Nanobody mutations against a CARD domain-containing protein

The target is a CARD domain-containing protein from Oncorhynchus.

Target sequence: LAVDQLRFVRPKFVENVTEPTIKRLLDGLLQKKVVNDDEKDSVNVIAERADKARAIIDMVLKKGINACLILKTLLCEFDPFFFSDLCLS

Starting nanobody, numbered sequentially along the chain: QVQLVESGGGLVQAGGSLRLSCTASGYIGKFNLLAWYRQAPGKERELVAAIDIGGSTKYADSVKGRFTISRDNTKNTVSLQMDSLKPEDTAVYYCNAILLRPELGIVDLFWGQGTQVTVSS

A model of the two together, with the target as the first chain:
Amino acid sequence: LAVDQLRFVRPKFVENVTEPTIKRLLDGLLQKKVVNDDEKDSVNVIAERADKARAIIDMVLKKGINACLILKTLLCEFDPFFFSDLCLS
Amino acid sequence: QVQLVESGGGLVQAGGSLRLSCTASGYIGKFNLLAWYRQAPGKERELVAAIDIGGSTKYADSVKGRFTISRDNTKNTVSLQMDSLKPEDTAVYYCNAILLRPELGIVDLFWGQGTQVTVSS
Repeated sequence: LAVDQLRFVRPKFVENVTEPTIKRLLDGLLQKKVVNDDEKDSVNVIAERADKARAIIDMVLKKGINACLILKTLLCEFDPFFFSDLCLS
Repeated sequence: QVQLVESGGGLVQAGGSLRLSCTASGYIGKFNLLAWYRQAPGKERELVAAIDIGGSTKYADSVKGRFTISRDNTKNTVSLQMDSLKPEDTAVYYCNAILLRPELGIVDLFWGQGTQVTVSS
């Protein structure tokens, strides 16, 4: 299940996702209407990269399976090497 | 349906070279990521090399400088040139492809059946 898969990879995502990828993910999640402007702003005010990553993945996990599938596709699109590392190793 | 077919494996002496090839059929577009993995007996499968749609590459540290991945999008083929082979490179090598279908919320993963590479001392 997409939710369980994201929960399993959460530690690697938080530890290793880069700031440029975070920015692209937030823009994509907004465009796909998984998050709204207030939610995006709440992540953008966070100073530390790892805490931004926690906020994003936890927000998506709480929103259910369709949100998780969308995050997964966005990650594959924007950072395919990282996606491969998270999901194939 | 997508099928990945590997070729080019075999037996070679240490210091020798092999070129692996993997051809995709059943899909005409471009894969988001193409990769080679390998698995030796009793070991976990490991990434050897990957190449993305834009041509950027990634290599395992153990093969850097010896192996070269390339892709030919017109033939839907990914290749791995393996030079200066060592007995430690002995493994089954698998082709892997990632296809993103964002409108469907789908990331498809495809694996070949593998090709044996054996490097004798």

All structures and outcomes here are computed predictions, untested by experiment.

1. Q: What does arginine in place of the binder's Pro102, a CDR3 residue with no steady target contact, do? A: It is predicted to be helpful, and this mutant becomes the incumbent, the design to beat. Arg102 forms a salt bridge with the target's Glu77, a likely source of the gain at this stage.

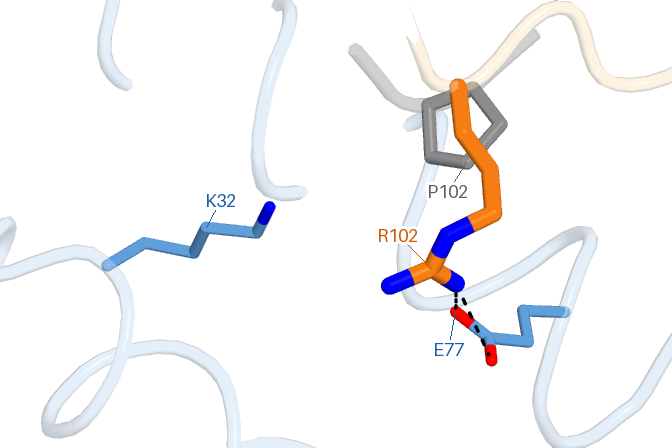
Arginine in place of Pro102 near Lys32 and Glu77, with the old side chain gray, the new one orange and target residues blue. Only one of the repeated predictions is pictured each time, with dashes for its possible hydrogen bonds; the text goes by what most predictions agree on, which may be fewer bonds.

2. Q: How about alanine in place of Ser56 (CDR2), against the target's Phe81, and isoleucine in place of Val107 (CDR3), against its Thr73, Cys76 and Phe83? A: The pair is predicted to be helpful and is kept. Ala56 stays on Phe81, while Ile107 also reaches Lys72. The binder's Ile98 gains contact with Leu88, and Arg102 packs against Glu77. Fuller nonpolar packing may explain the gain, though neither mutation can be credited alone.

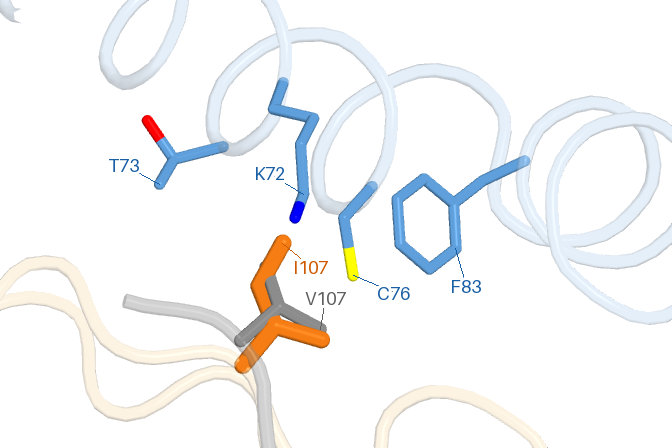
Isoleucine in place of Val107, with target Lys72, Thr73, Cys76 and Phe83.

3. Q: What follows from lysine in place of Ile53 (CDR2), which has no steady contact, and isoleucine in place of Leu109 (CDR3), which rests on the target's Leu88? A: Together they are predicted to be helpful, and both join the incumbent. Lys53 makes no lasting contact and Ile109 still meets Leu88, so the contacts leave the gain unexplained.

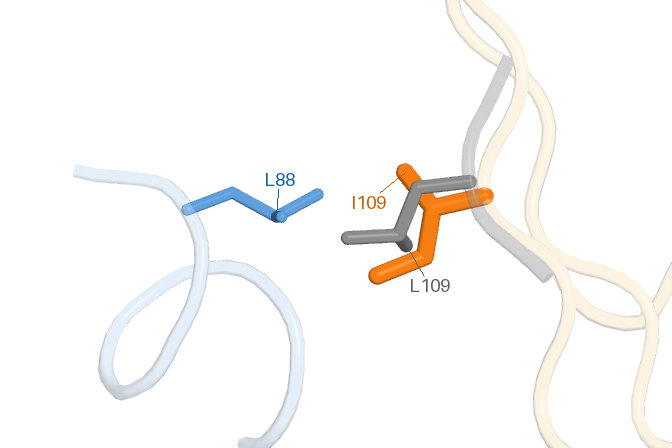
Isoleucine in place of Leu109, with target Leu88.

4. Q: In CDR3, Ile98 lies against the target's Phe83, Ser84 and Leu88, and Leu100 against its Thr73 and Glu77. What about threonine in place of Ile98 and histidine in place of Leu100? A: This mutant is predicted to be very harmful and is dropped. His100 keeps both partners, but Thr98 only grazes Cys76 and Phe83. The hydrogen bond from the binder's Tyr37 moves to Ser84's backbone. Lost hydrophobic packing at 98 is a plausible cause.

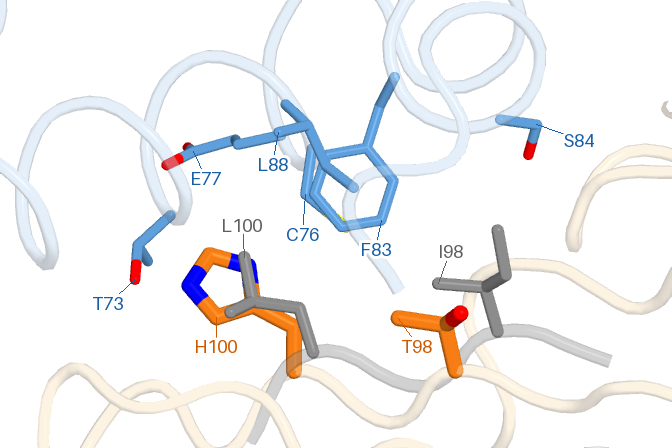
Threonine in place of Ile98 and histidine in place of Leu100, with target Thr73, Glu77, Phe83 and Leu88.

5. Q: What happens with proline in place of Ala56, beside the target's Phe81, and leucine in place of Ile107, which spans its Lys72, Thr73, Cys76 and Phe83? A: The change is predicted to be very harmful, so the incumbent stands. Pro56 still meets Phe81, but Leu107 loses Lys72 and Thr73. Either leucine's different branching or proline's backbone constraint could be responsible.

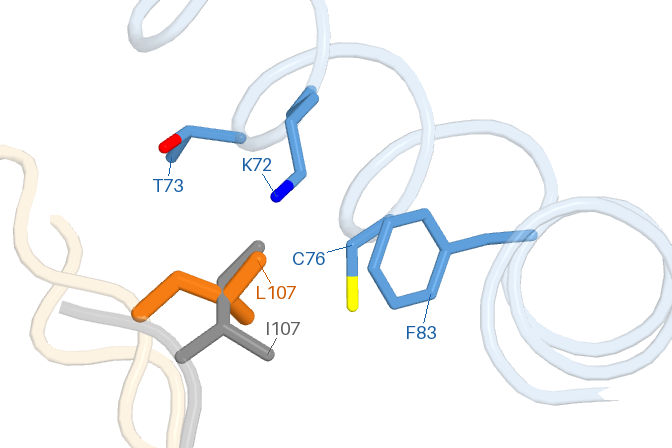
Leucine in place of Ile107, with target Lys72, Thr73, Cys76 and Phe83.

6. Q: And aspartate in place of Ile98, which touches the target's Phe83, Ser84 and Leu88? A: This single mutation is predicted to be very harmful and is discarded. Asp98 hydrogen-bonds to the target's Ser89 but gives up the old packing. A charged group seems a poor substitute on this largely hydrophobic patch.

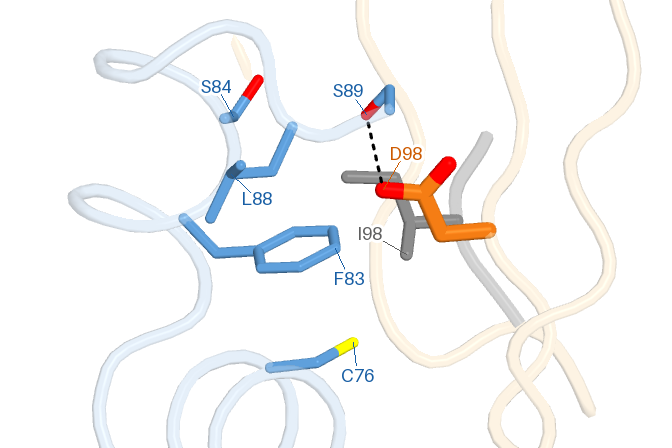
Aspartate in place of Ile98, with target Phe83, Ser84, Leu88 and Ser89.

7. Q: What comes of tyrosine in place of Asp52 (CDR2), against the target's Phe81, and glutamate in place of Gly105 (CDR3), which brushes its Thr73? A: The combination is predicted to be very harmful and is rejected. Tyr52 packs against Pro80 and Phe81 and hydrogen-bonds to the latter's backbone. Glu105 touches Ile70, hydrogen-bonds to Thr73 and forms a salt bridge with the target's Lys32. However, the nanobody shifts and its Leu33 and Ala56 leave Phe81, which may outweigh the new bonds.

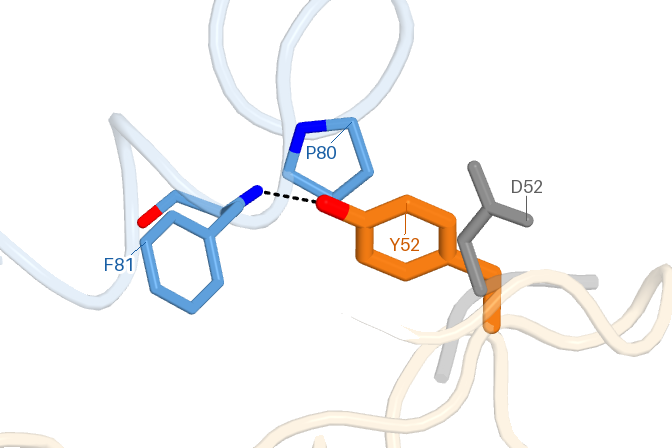
Tyrosine in place of Asp52, with target Pro80 and Phe81.

8. Q: How does the design fare with tyrosine in place of Thr57 (CDR2) and leucine in place of Gly105, where the old residues only skim the target's Phe81 and Thr73, respectively? A: These mutations are predicted to be helpful, giving a new incumbent. Tyr57 remains marginal, while Leu105 settles against Ile70 and Thr73. That added hydrophobic contact is the likelier contributor, though it is not tested alone.

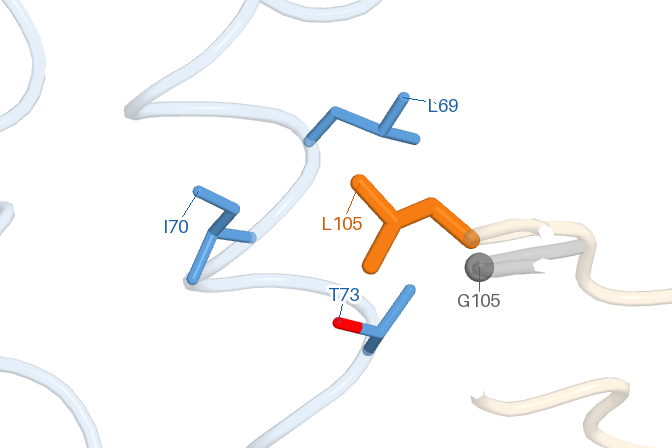
Leucine in place of Gly105, with target Leu69, Ile70 and Thr73.

9. Q: What is the effect of tryptophan in place of Ala50, a CDR2 residue against the target's Phe81? A: It is predicted to be very harmful, and alanine stays. Trp50 touches Pro80 and Phe81, but the binder's Leu33 and Asp52 lose Phe81, and Tyr37 loses its hydrogen bond to Ser84. The large ring probably crowds its neighbours off the target.

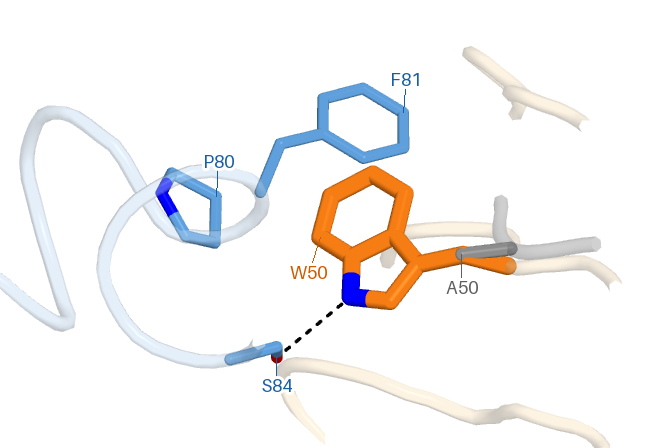
Tryptophan in place of Ala50, with target Pro80, Phe81 and Ser84.

10. Q: What about tryptophan in place of Ala56, on the target's Phe81, and phenylalanine in place of Ile98, on its Phe83, Ser84 and Leu88? A: The pair is predicted to be very harmful and is left behind. Both rings keep the old partners, so the contacts do not explain the loss. Excess bulk at either position is possible.

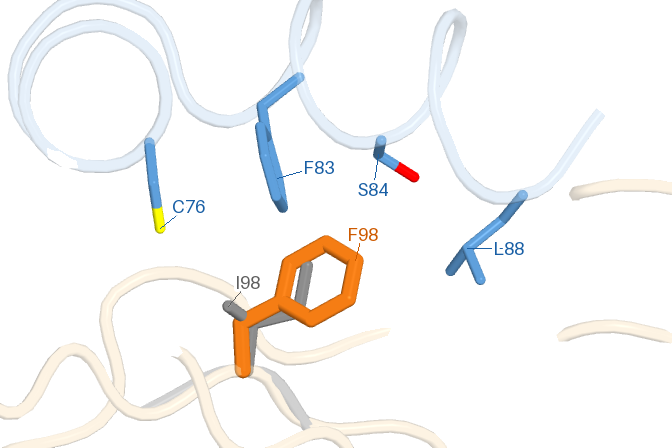
Phenylalanine in place of Ile98, with target Phe83, Ser84 and Leu88.

11. Q: What results from asparagine in place of Ala56, next to the target's Phe81, and proline in place of Arg102, which forms the salt bridge with its Glu77? A: This mutant is predicted to be harmless, but brings no gain and is not adopted. Asn56 holds on to Phe81, while Pro102 has no steady contact. The salt bridge may matter less now that packing elsewhere has grown.

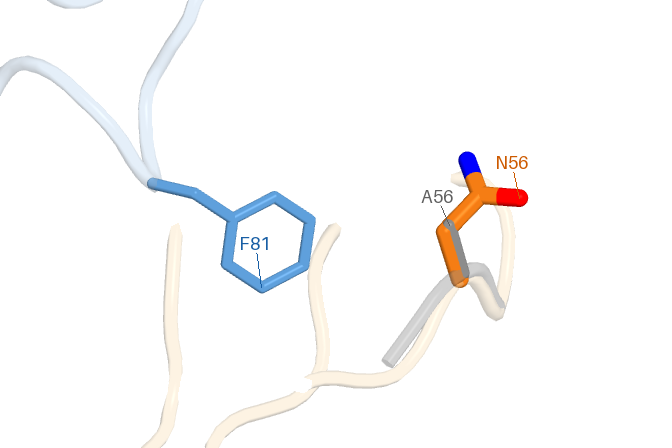
Asparagine in place of Ala56, with target Phe81.

12. Q: Suppose proline in place of Arg102, the partner of the target's Glu77, comes with methionine in place of Phe31 (CDR1), which has no steady contact? A: The change is predicted to be harmless, about level with the incumbent, which stays. Neither new residue engages the target consistently, again suggesting that the salt bridge is dispensable here.

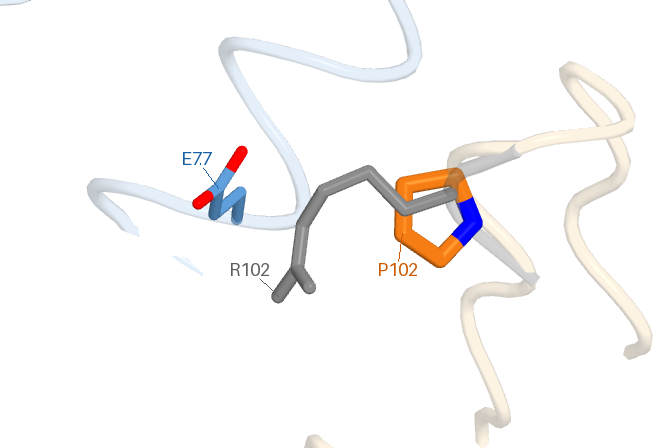
Proline in place of Arg102, with target Glu77.

13. Q: Leu105 covers the target's Ile70 and Thr73, and Ile107 its Lys72, Thr73, Cys76 and Phe83. What do isoleucine in place of Leu105 and lysine in place of Ile107 do? A: They are predicted to be very harmful and are dropped. The mutant cannot be placed reliably on the target, so its contacts are unknown. Lysine would plausibly bring a positive charge onto a partly hydrophobic surface beside Lys72, although Ile105 may share the blame.

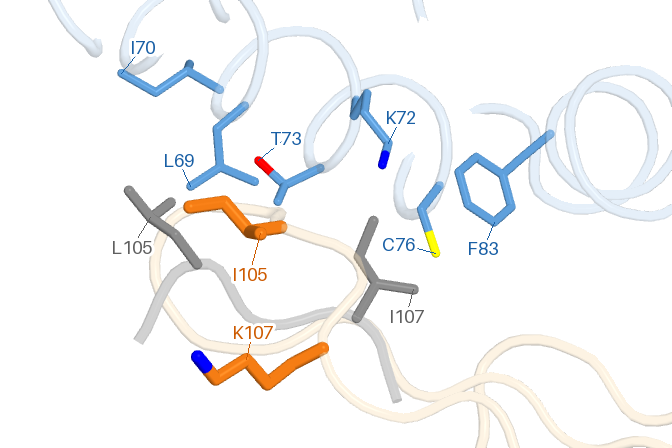
Isoleucine in place of Leu105 and lysine in place of Ile107, laid onto the earlier design's pose, with target Ile70, Lys72, Thr73, Cys76 and Phe83.

14. Q: How about isoleucine in place of Lys58 (CDR2), against the target's Phe81, and glutamine in place of Leu105, against its Ile70 and Thr73? A: The mutant is predicted to be very harmful and is set aside. Ile58 retains Phe81, but Gln105 only brushes the target's Lys32, Leu69, Ile70 and Thr73. The binder's Ile98 and Ile109 lose Leu88, and its Arg45 loses a hydrogen bond to that residue's backbone. Loosening at both sites probably contributes.

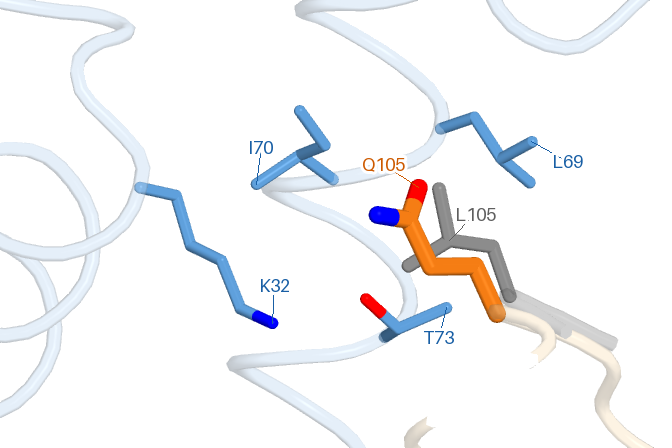
Glutamine in place of Leu105, with target Lys32, Leu69, Ile70 and Thr73.

15. Q: What follows from asparagine in place of Tyr57, which grazes the target's Phe81, and asparagine in place of Leu105, which rests on its Ile70 and Thr73? A: This pair is predicted to be harmful, though less severely, and the incumbent remains. Asn57 is still peripheral, and Asn105 makes only faint contacts. A polar amide probably cannot replace leucine's packing.

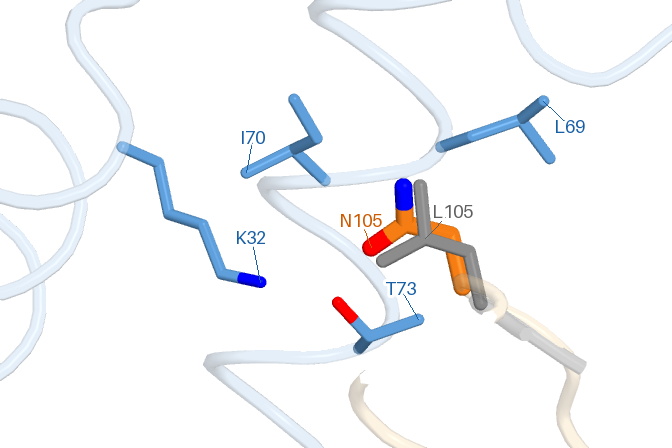
Asparagine in place of Leu105, with target Lys32, Leu69, Ile70 and Thr73.

16. Q: What happens with phenylalanine in place of Leu33 (CDR1), on the target's Pro80 and Phe81, and glycine in place of Leu105, on its Ile70 and Thr73? A: The result is predicted to be very harmful, and neither mutation is kept. Phe33 adds contact with Ser84, while Gly105 merely skims Thr73. Removing the leucine at 105 likely costs packing, and the larger ring at 33 may also fit poorly.

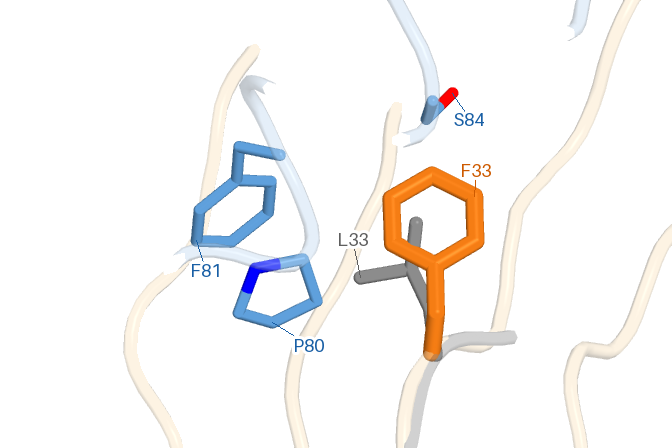
Phenylalanine in place of Leu33, with target Pro80, Phe81 and Ser84.

17. Q: What comes of glutamate in place of Asp52, against the target's Phe81, and threonine in place of Ile98, against its Phe83, Ser84 and Leu88? A: These mutations are predicted to be very harmful and are rejected. Glu52 reaches Pro80 as well as Phe81, but Thr98 has only a glancing contact with Cys76. As in mutant 4, lost packing at 98 is the likely cause, though it is not isolated.

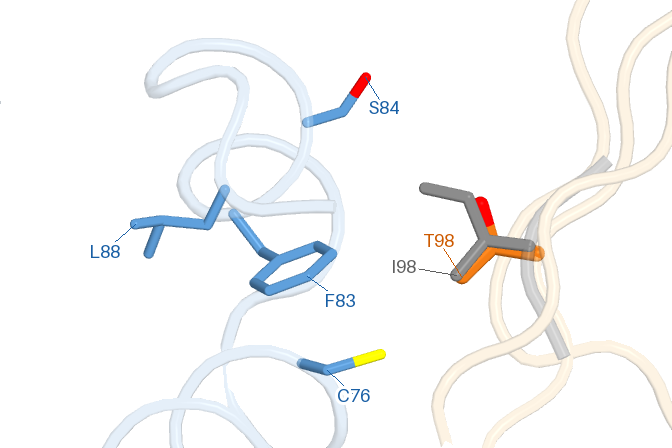
Threonine in place of Ile98, with target Cys76, Phe83, Ser84 and Leu88.

The best design overall is mutant 8, carrying Lys53, Ala56, Tyr57, Arg102, Leu105, Ile107 and Ile109. It is predicted to be far better than the start, with a confidently modelled interface.

Final sequence: QVQLVESGGGLVQAGGSLRLSCTASGYIGKFNLLAWYRQAPGKERELVAAIDKGGAYKYADSVKGRFTISRDNTKNTVSLQMDSLKPEDTAVYYCNAILLRRELLIIDIFWGQGTQVTVSS

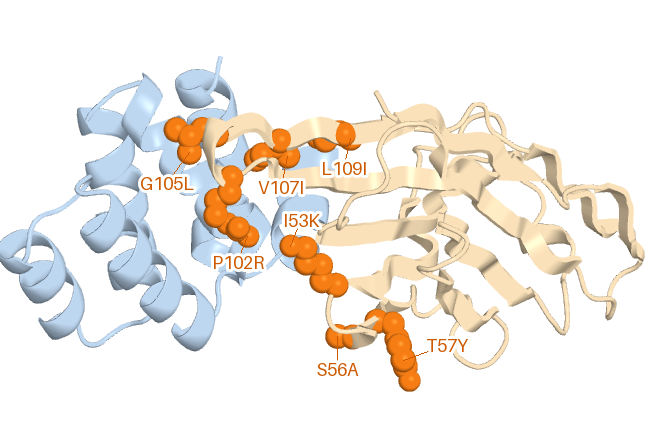
The final complex, with the target pale blue, the binder pale orange and side chains that differ from the start as orange spheres.

Against this helical surface, the predictions favor aliphatic side chains in CDR3: Ile98 on the target's Phe83, Ser84 and Leu88; Leu100 on Thr73 and Glu77; Leu105 on Ile70 and Thr73; Ile107 on Lys72, Thr73, Cys76 and Phe83; and Ile109 on Leu88. They also favor leaving room for the target's Phe81 among the binder's Leu33, Ala50, Asp52, Ala56 and Lys58, with asparagine apparently tolerated at 56. The framework residues Tyr37 and Arg45 supply hydrogen bonds to Ser84 and the backbone of Leu88, while the salt bridge from Arg102 to Glu77 appears optional in the final design.

The clearest things to avoid are aspartate at 98 and tryptophan at 50, each predicted to be very harmful alone. Paired mutations argue less directly against polar residues at 98, 105 and 107, and against large rings around Phe81. In these models, new polar bonds do not make up for displaced packing.